A minibinder against a Deinococcus ABC transporter substrate-binding protein

The binder covered a largely hydrophobic surface of this Deinococcus ABC transporter substrate-binding protein, where exposed strand edges lay beside a helix. Every structure and effect on binding here was a computational judgment of a predicted interface, and none was measured.

Target sequence: MKKLLLTALLATLPAASAAGTLVFGANGDPISLESGNITDGISILVQRQIYDTLVDFKDGTTDLKPGLATSWKANADNTSWTFTLRQGVKFTDGTAMNADAIVFNLRRWWDKADPYGFRDQGRTFEIVGDLLGGYKGDASAVIKDIVKVNDTTVRVDLNKSSSVLPNVLAAGYFGIASPAAIKKDGAKYGTPASSPVGTGPFIFQSWQTGDRVTLKAN

Starting binder, 69 residues: MFELRIEFDKKKFPEILEKRFGIKIDLDKPIPEYPTLIIGGLPFRIKPPKDDDDDDEIYFGMIDEDDDD

The binder's first strand ran between two target strands, making backbone hydrogen bonds along G20 to A26 on one side and D211 to A217 on the other. Its fourth strand paired with target T21, V23 and G25. Each variant was made from, and compared with, the best design so far, called the incumbent.

The first variant combined R5→E, L27→R and L37→Q. Binder R5 had rested against target T21, V23 and the like-charged R212, while L27 had no lasting contact and L37 grazed target F24. Once these mutations were introduced, the predicted interaction weakened. E5 formed a salt bridge with target R212, but binder F2 and I6 lost some hydrophobic packing. Replacing two leucines with polar residues may have cost more than the charge pairing gained.

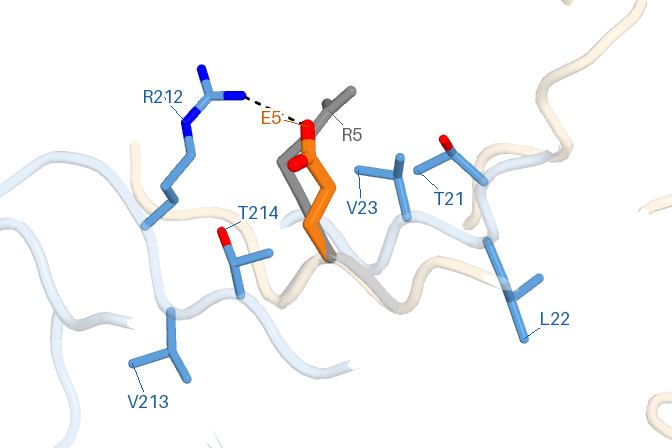
R5→E near target T21, V23 and R212, with the old side chain gray, the new one orange and target residues blue. The close-ups each come from a single predicted structure, whose polar contacts are dashed; the discussion ignores those that don't recur across predictions.

Next came F2→Y, E3→S and I6→Q. Binder F2 had nestled among target P30, I42, V46 and V213, E3 had touched target V23, and I6 had met target L22, F202 and L215. Together the mutations greatly hindered predicted binding, and the binder could not be placed reliably. Polar groups at the hydrophobic sites of F2 and I6 were plausible causes, though neither was tested alone.

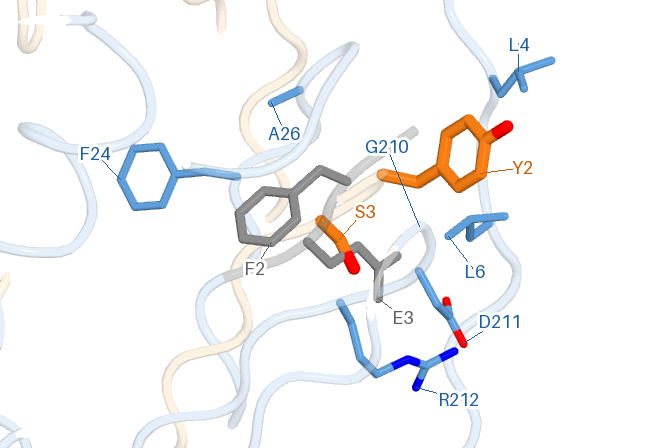
F2→Y and E3→S, with target F24, A26, D211 and R212.

Another variant carried F21→M, P48→I and F60→W. Both phenylalanines had leaned on target L22 and F24, and P48 had no regular partner. This binder was a far weaker predicted hit than the incumbent. W60 kept its contacts, M21 left target L22 and reached Q49 and F202, and binder F13 lost target G20 and T21. Resizing two neighbours of the same target strand may have disturbed their fit.

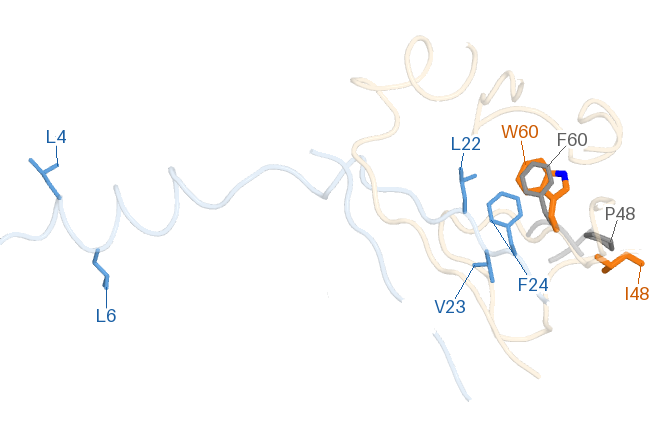
F60→W and P48→I, with target L4, L6, L22 and F24.

E3→I, R45→W and E57→Q each removed a charge. Binder E3 had lain against target V23, E57 had brushed target T21 and V23, and R45 had no persistent contact. The mutations severely compromised computed affinity. I3 kept its backbone bonds and Q57 settled on target V23, but the binder shifted and its F2 lost target G28, I42 and V46. That displacement may explain the result, but could not be traced to one mutation.

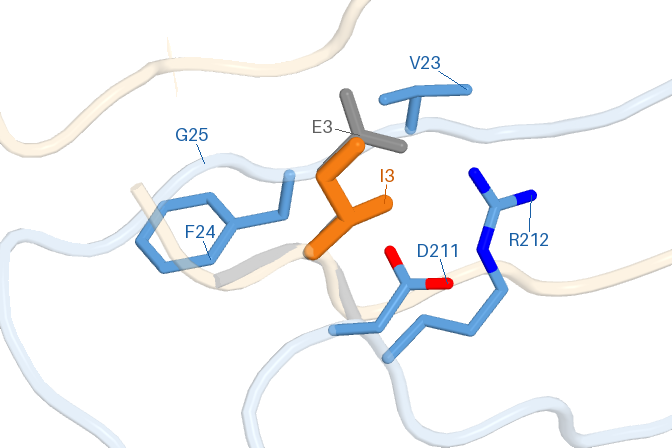
E3→I, with target V23, D211 and R212.

E7→G, L17→Q and R20→Q followed. Binder E7 had paired with the backbone of target L215 and A217, L17 had grazed target L22, and R20 had hydrogen-bonded to target Q49 and the R48 backbone. Predicted binding went down sharply, and no dependable arrangement emerged. Glycine may have loosened the strand, or the glutamines may have unsettled the helix.

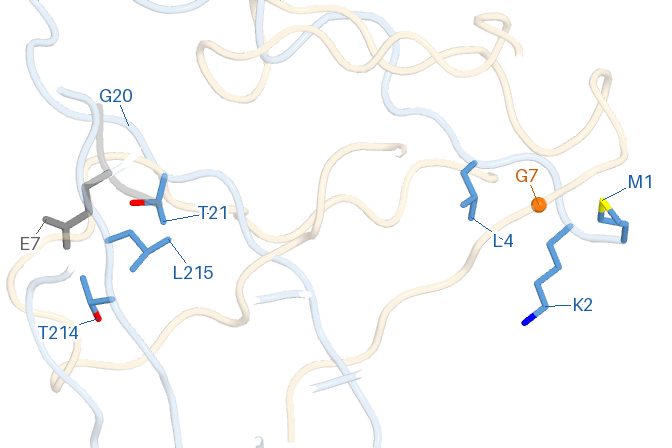
E7→G, overlaid on the incumbent's pose, with target G20, T214 and L215.

L4→N changed a binder leucine surrounded by target F24, L45, V46, V213 and L215. With this mutation, the modelled interaction became far weaker, and the binder's position was uncertain. Here the loss belonged to one residue. Asparagine is close to leucine in size, but its amide needs hydrogen-bond partners that this oily pocket probably could not supply.

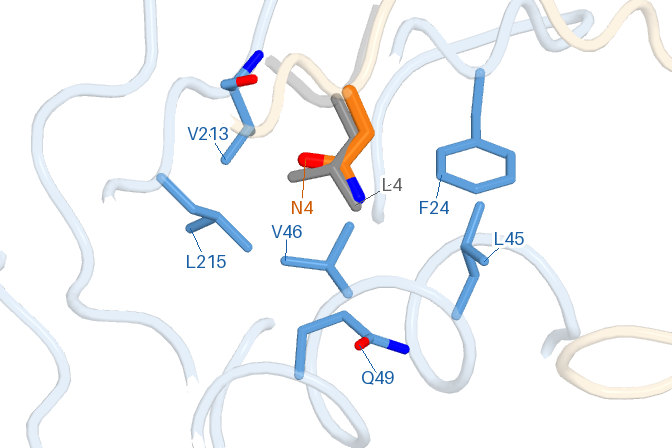
L4→N, with target F24, L45, V46 and L215.

F13→L trimmed a binder helix residue that had covered target G20 and T21. It was roughly neutral for predicted binding and was not kept. L13 touched target L22 instead, while binder I6 lost that contact. An aromatic ring seemed unnecessary here, at least with another hydrophobic side chain in its place.

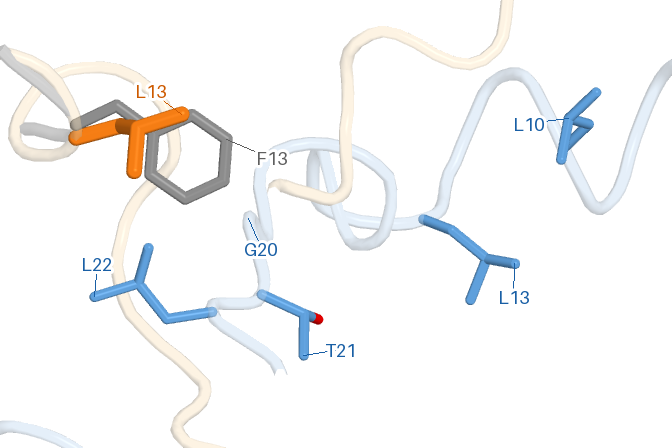
F13→L, with target G20, T21 and L22.

I6→K, R20→K and D55→G came together. Binder I6 had contacted target L22, F202 and L215, R20 had bonded to target R48 and Q49, and D55 had no stable partner. The result was a much weaker predicted hit, with no trustworthy placement. Burying a charge at position 6 was a likely cause, consistent with the earlier glutamine variant, although R20 too had now been replaced in two poor variants.

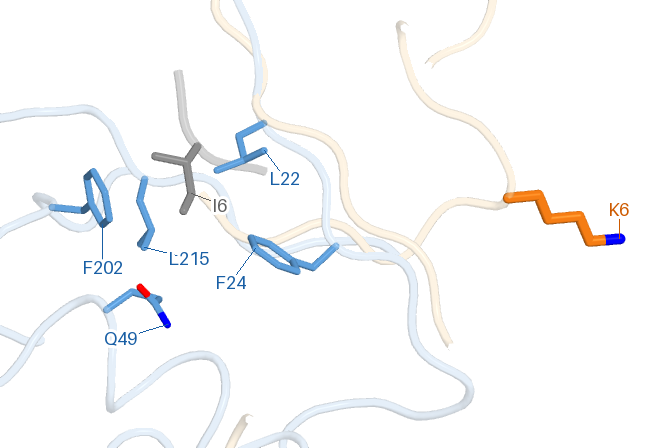
I6→K, overlaid on the incumbent's pose, with target L22, F202 and L215.

I31→L altered a binder loop residue that had no consistent contact with the target. The mutation boosted predicted affinity, and this variant became the incumbent. L31 made no consistent contact either, so the contacts did not explain the gain.

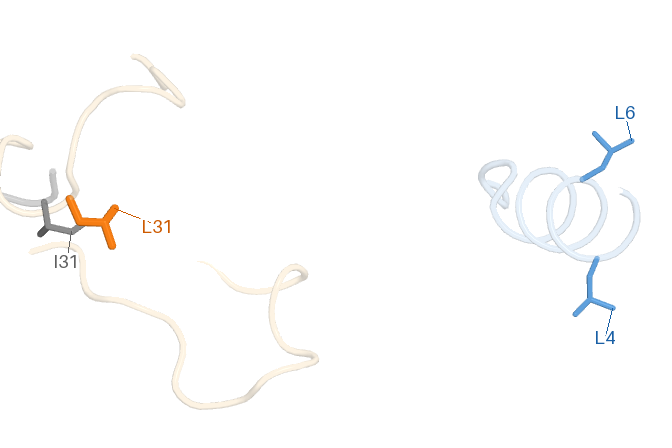
I31→L, with target L4 and L6.

With L31 carried forward, F8→L replaced a residue that had rested on target T21 and L22 and bonded to the G20 backbone. Predicted binding stayed about level, and the incumbent remained. L8 lost the packing but kept the hydrogen bond, and binder E7 gained target K216. The backbone may have mattered more here than the ring.

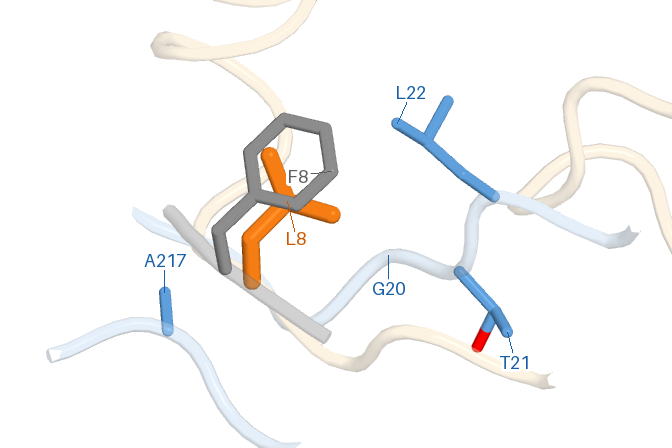
F8→L, with target G20, T21 and L22.

G61→E added a charged side chain to the binder's fourth strand, where glycine had skimmed target G25. Once it was introduced, the computed interaction weakened. E61 gained no contact, while binder M1, F2 and I6 lost target A26, V46 and L22, respectively. The effect seemed indirect, perhaps through the seating of the first strand.

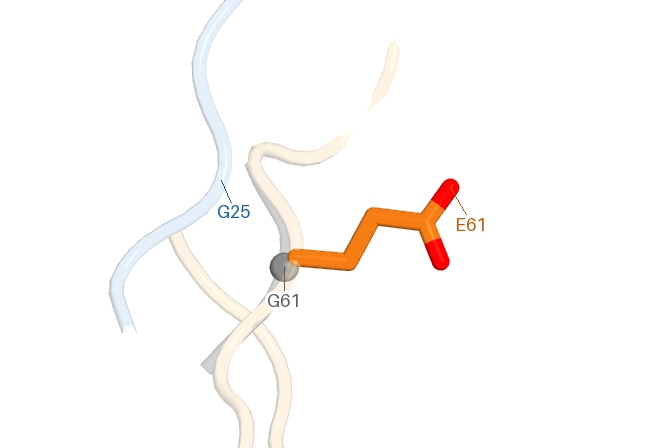
G61→E, with target G25.

Then came L4→F, K10→V and I39→V. Binder L4 had occupied its hydrophobic pocket, K10 had bonded to the backbone of target A18, and I39 had touched target F24 and L45. The set strongly hindered predicted binding. V10 kept its contacts, F4 additionally reached target Q49, V39 lost target F24, and binder F2 and I6 lost packing. The larger ring may have crowded its neighbours while the smaller V39 left a gap.

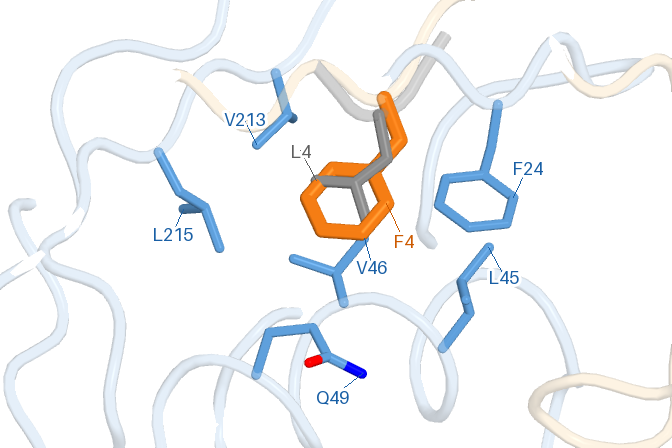
L4→F, with target F24, V46, Q49 and L215.

F8→L returned alongside K11→D and L27→P. Binder F8 had lain on target T21 and L22, whereas K11 and L27 had no lasting contacts in the incumbent. This binder was a stronger predicted hit and became the incumbent, with all three mutations. L8 kept its backbone bond and D11 stayed clear of the target. P27 met target T7 through packing and a backbone hydrogen bond, binder L31 reached target L6, and binder K10 gained target A19 and G20. Since F8→L alone had been neutral, the gain probably needed one or both of the others. Proline may have steadied the loop against the target's N-terminal segment.

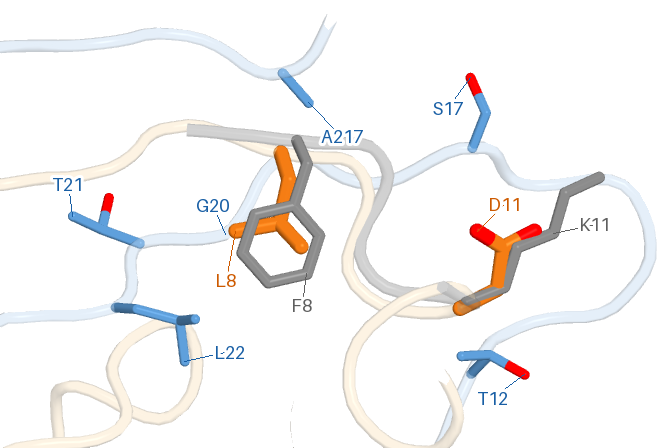
F8→L and K11→D, with target S17, G20, T21 and L22.

G61→E was tried on this new background, where the glycine again only brushed target G25. The mutation compromised predicted affinity. E61 found no new partner, binder F2 lost target I42 and V46, and binder P27 lost its bond to target T7. The repeated result suggested that glutamate's bulk or charge fitted poorly here.

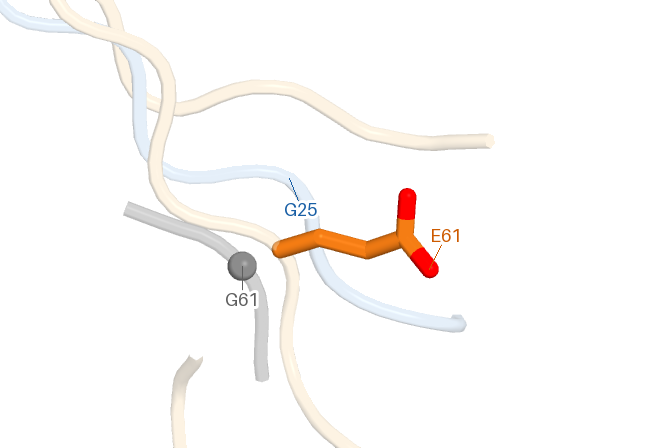
G61→E on the new background, with target G25.

L8→P, F21→Y and D55→E were also combined. Binder L8 had bonded to the backbone of target G20, F21 had leaned on target L22 and F24, and D55 had grazed target L9. Predicted binding fell steeply. Y21 kept its packing and added a hydrogen bond to target Q49, and E55 had no firm contact. P8 lost the bond to target G20, and binder K10 lost its bond to target A18. Proline lacks a backbone NH and probably disrupted the strand pairing, though it was not tested alone.

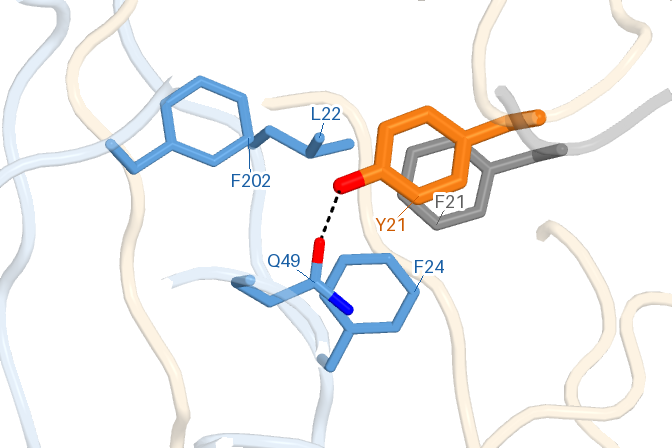
F21→Y, with target L22, F24, Q49 and F202.

The best design overall carried F8→L, K11→D, L27→P and I31→L: MFELRIELDKDKFPEILEKRFGIKIDPDKPLPEYPTLIIGGLPFRIKPPKDDDDDDEIYFGMIDEDDDD

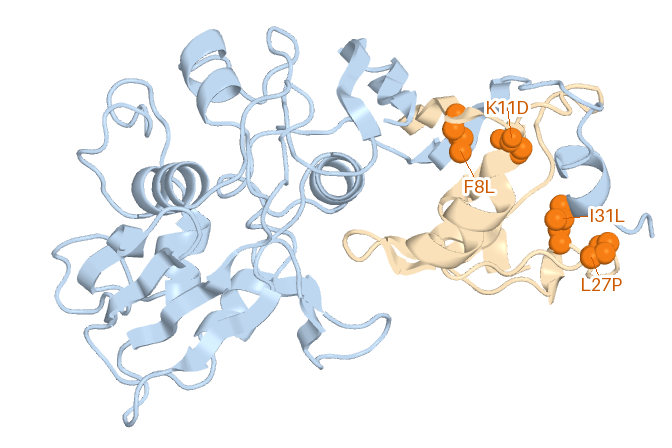
The whole final complex, with the target pale blue, the binder pale orange and side chains that differ from the start as orange spheres.

The predictions favored a binder that paired its first and fourth strands with the target's strand edges and filled the adjoining hydrophobic surface with F2, L4 and I6. The evidence was most direct for a nonpolar residue at position 4. The best design also kept binder F21 and F60 against target F24, R20 bonded to the target helix, and glycine at 61. Leucine served about as well as phenylalanine at binder positions 8 and 13. In the loop, L31 was favored, as was P27 in combination with L8 and D11. The predictions argued against glutamate at 61 and, less certainly because mutations came in groups, against polar residues at 2 and 6, extra bulk at 4 and 60, and glycine or proline in the first strand.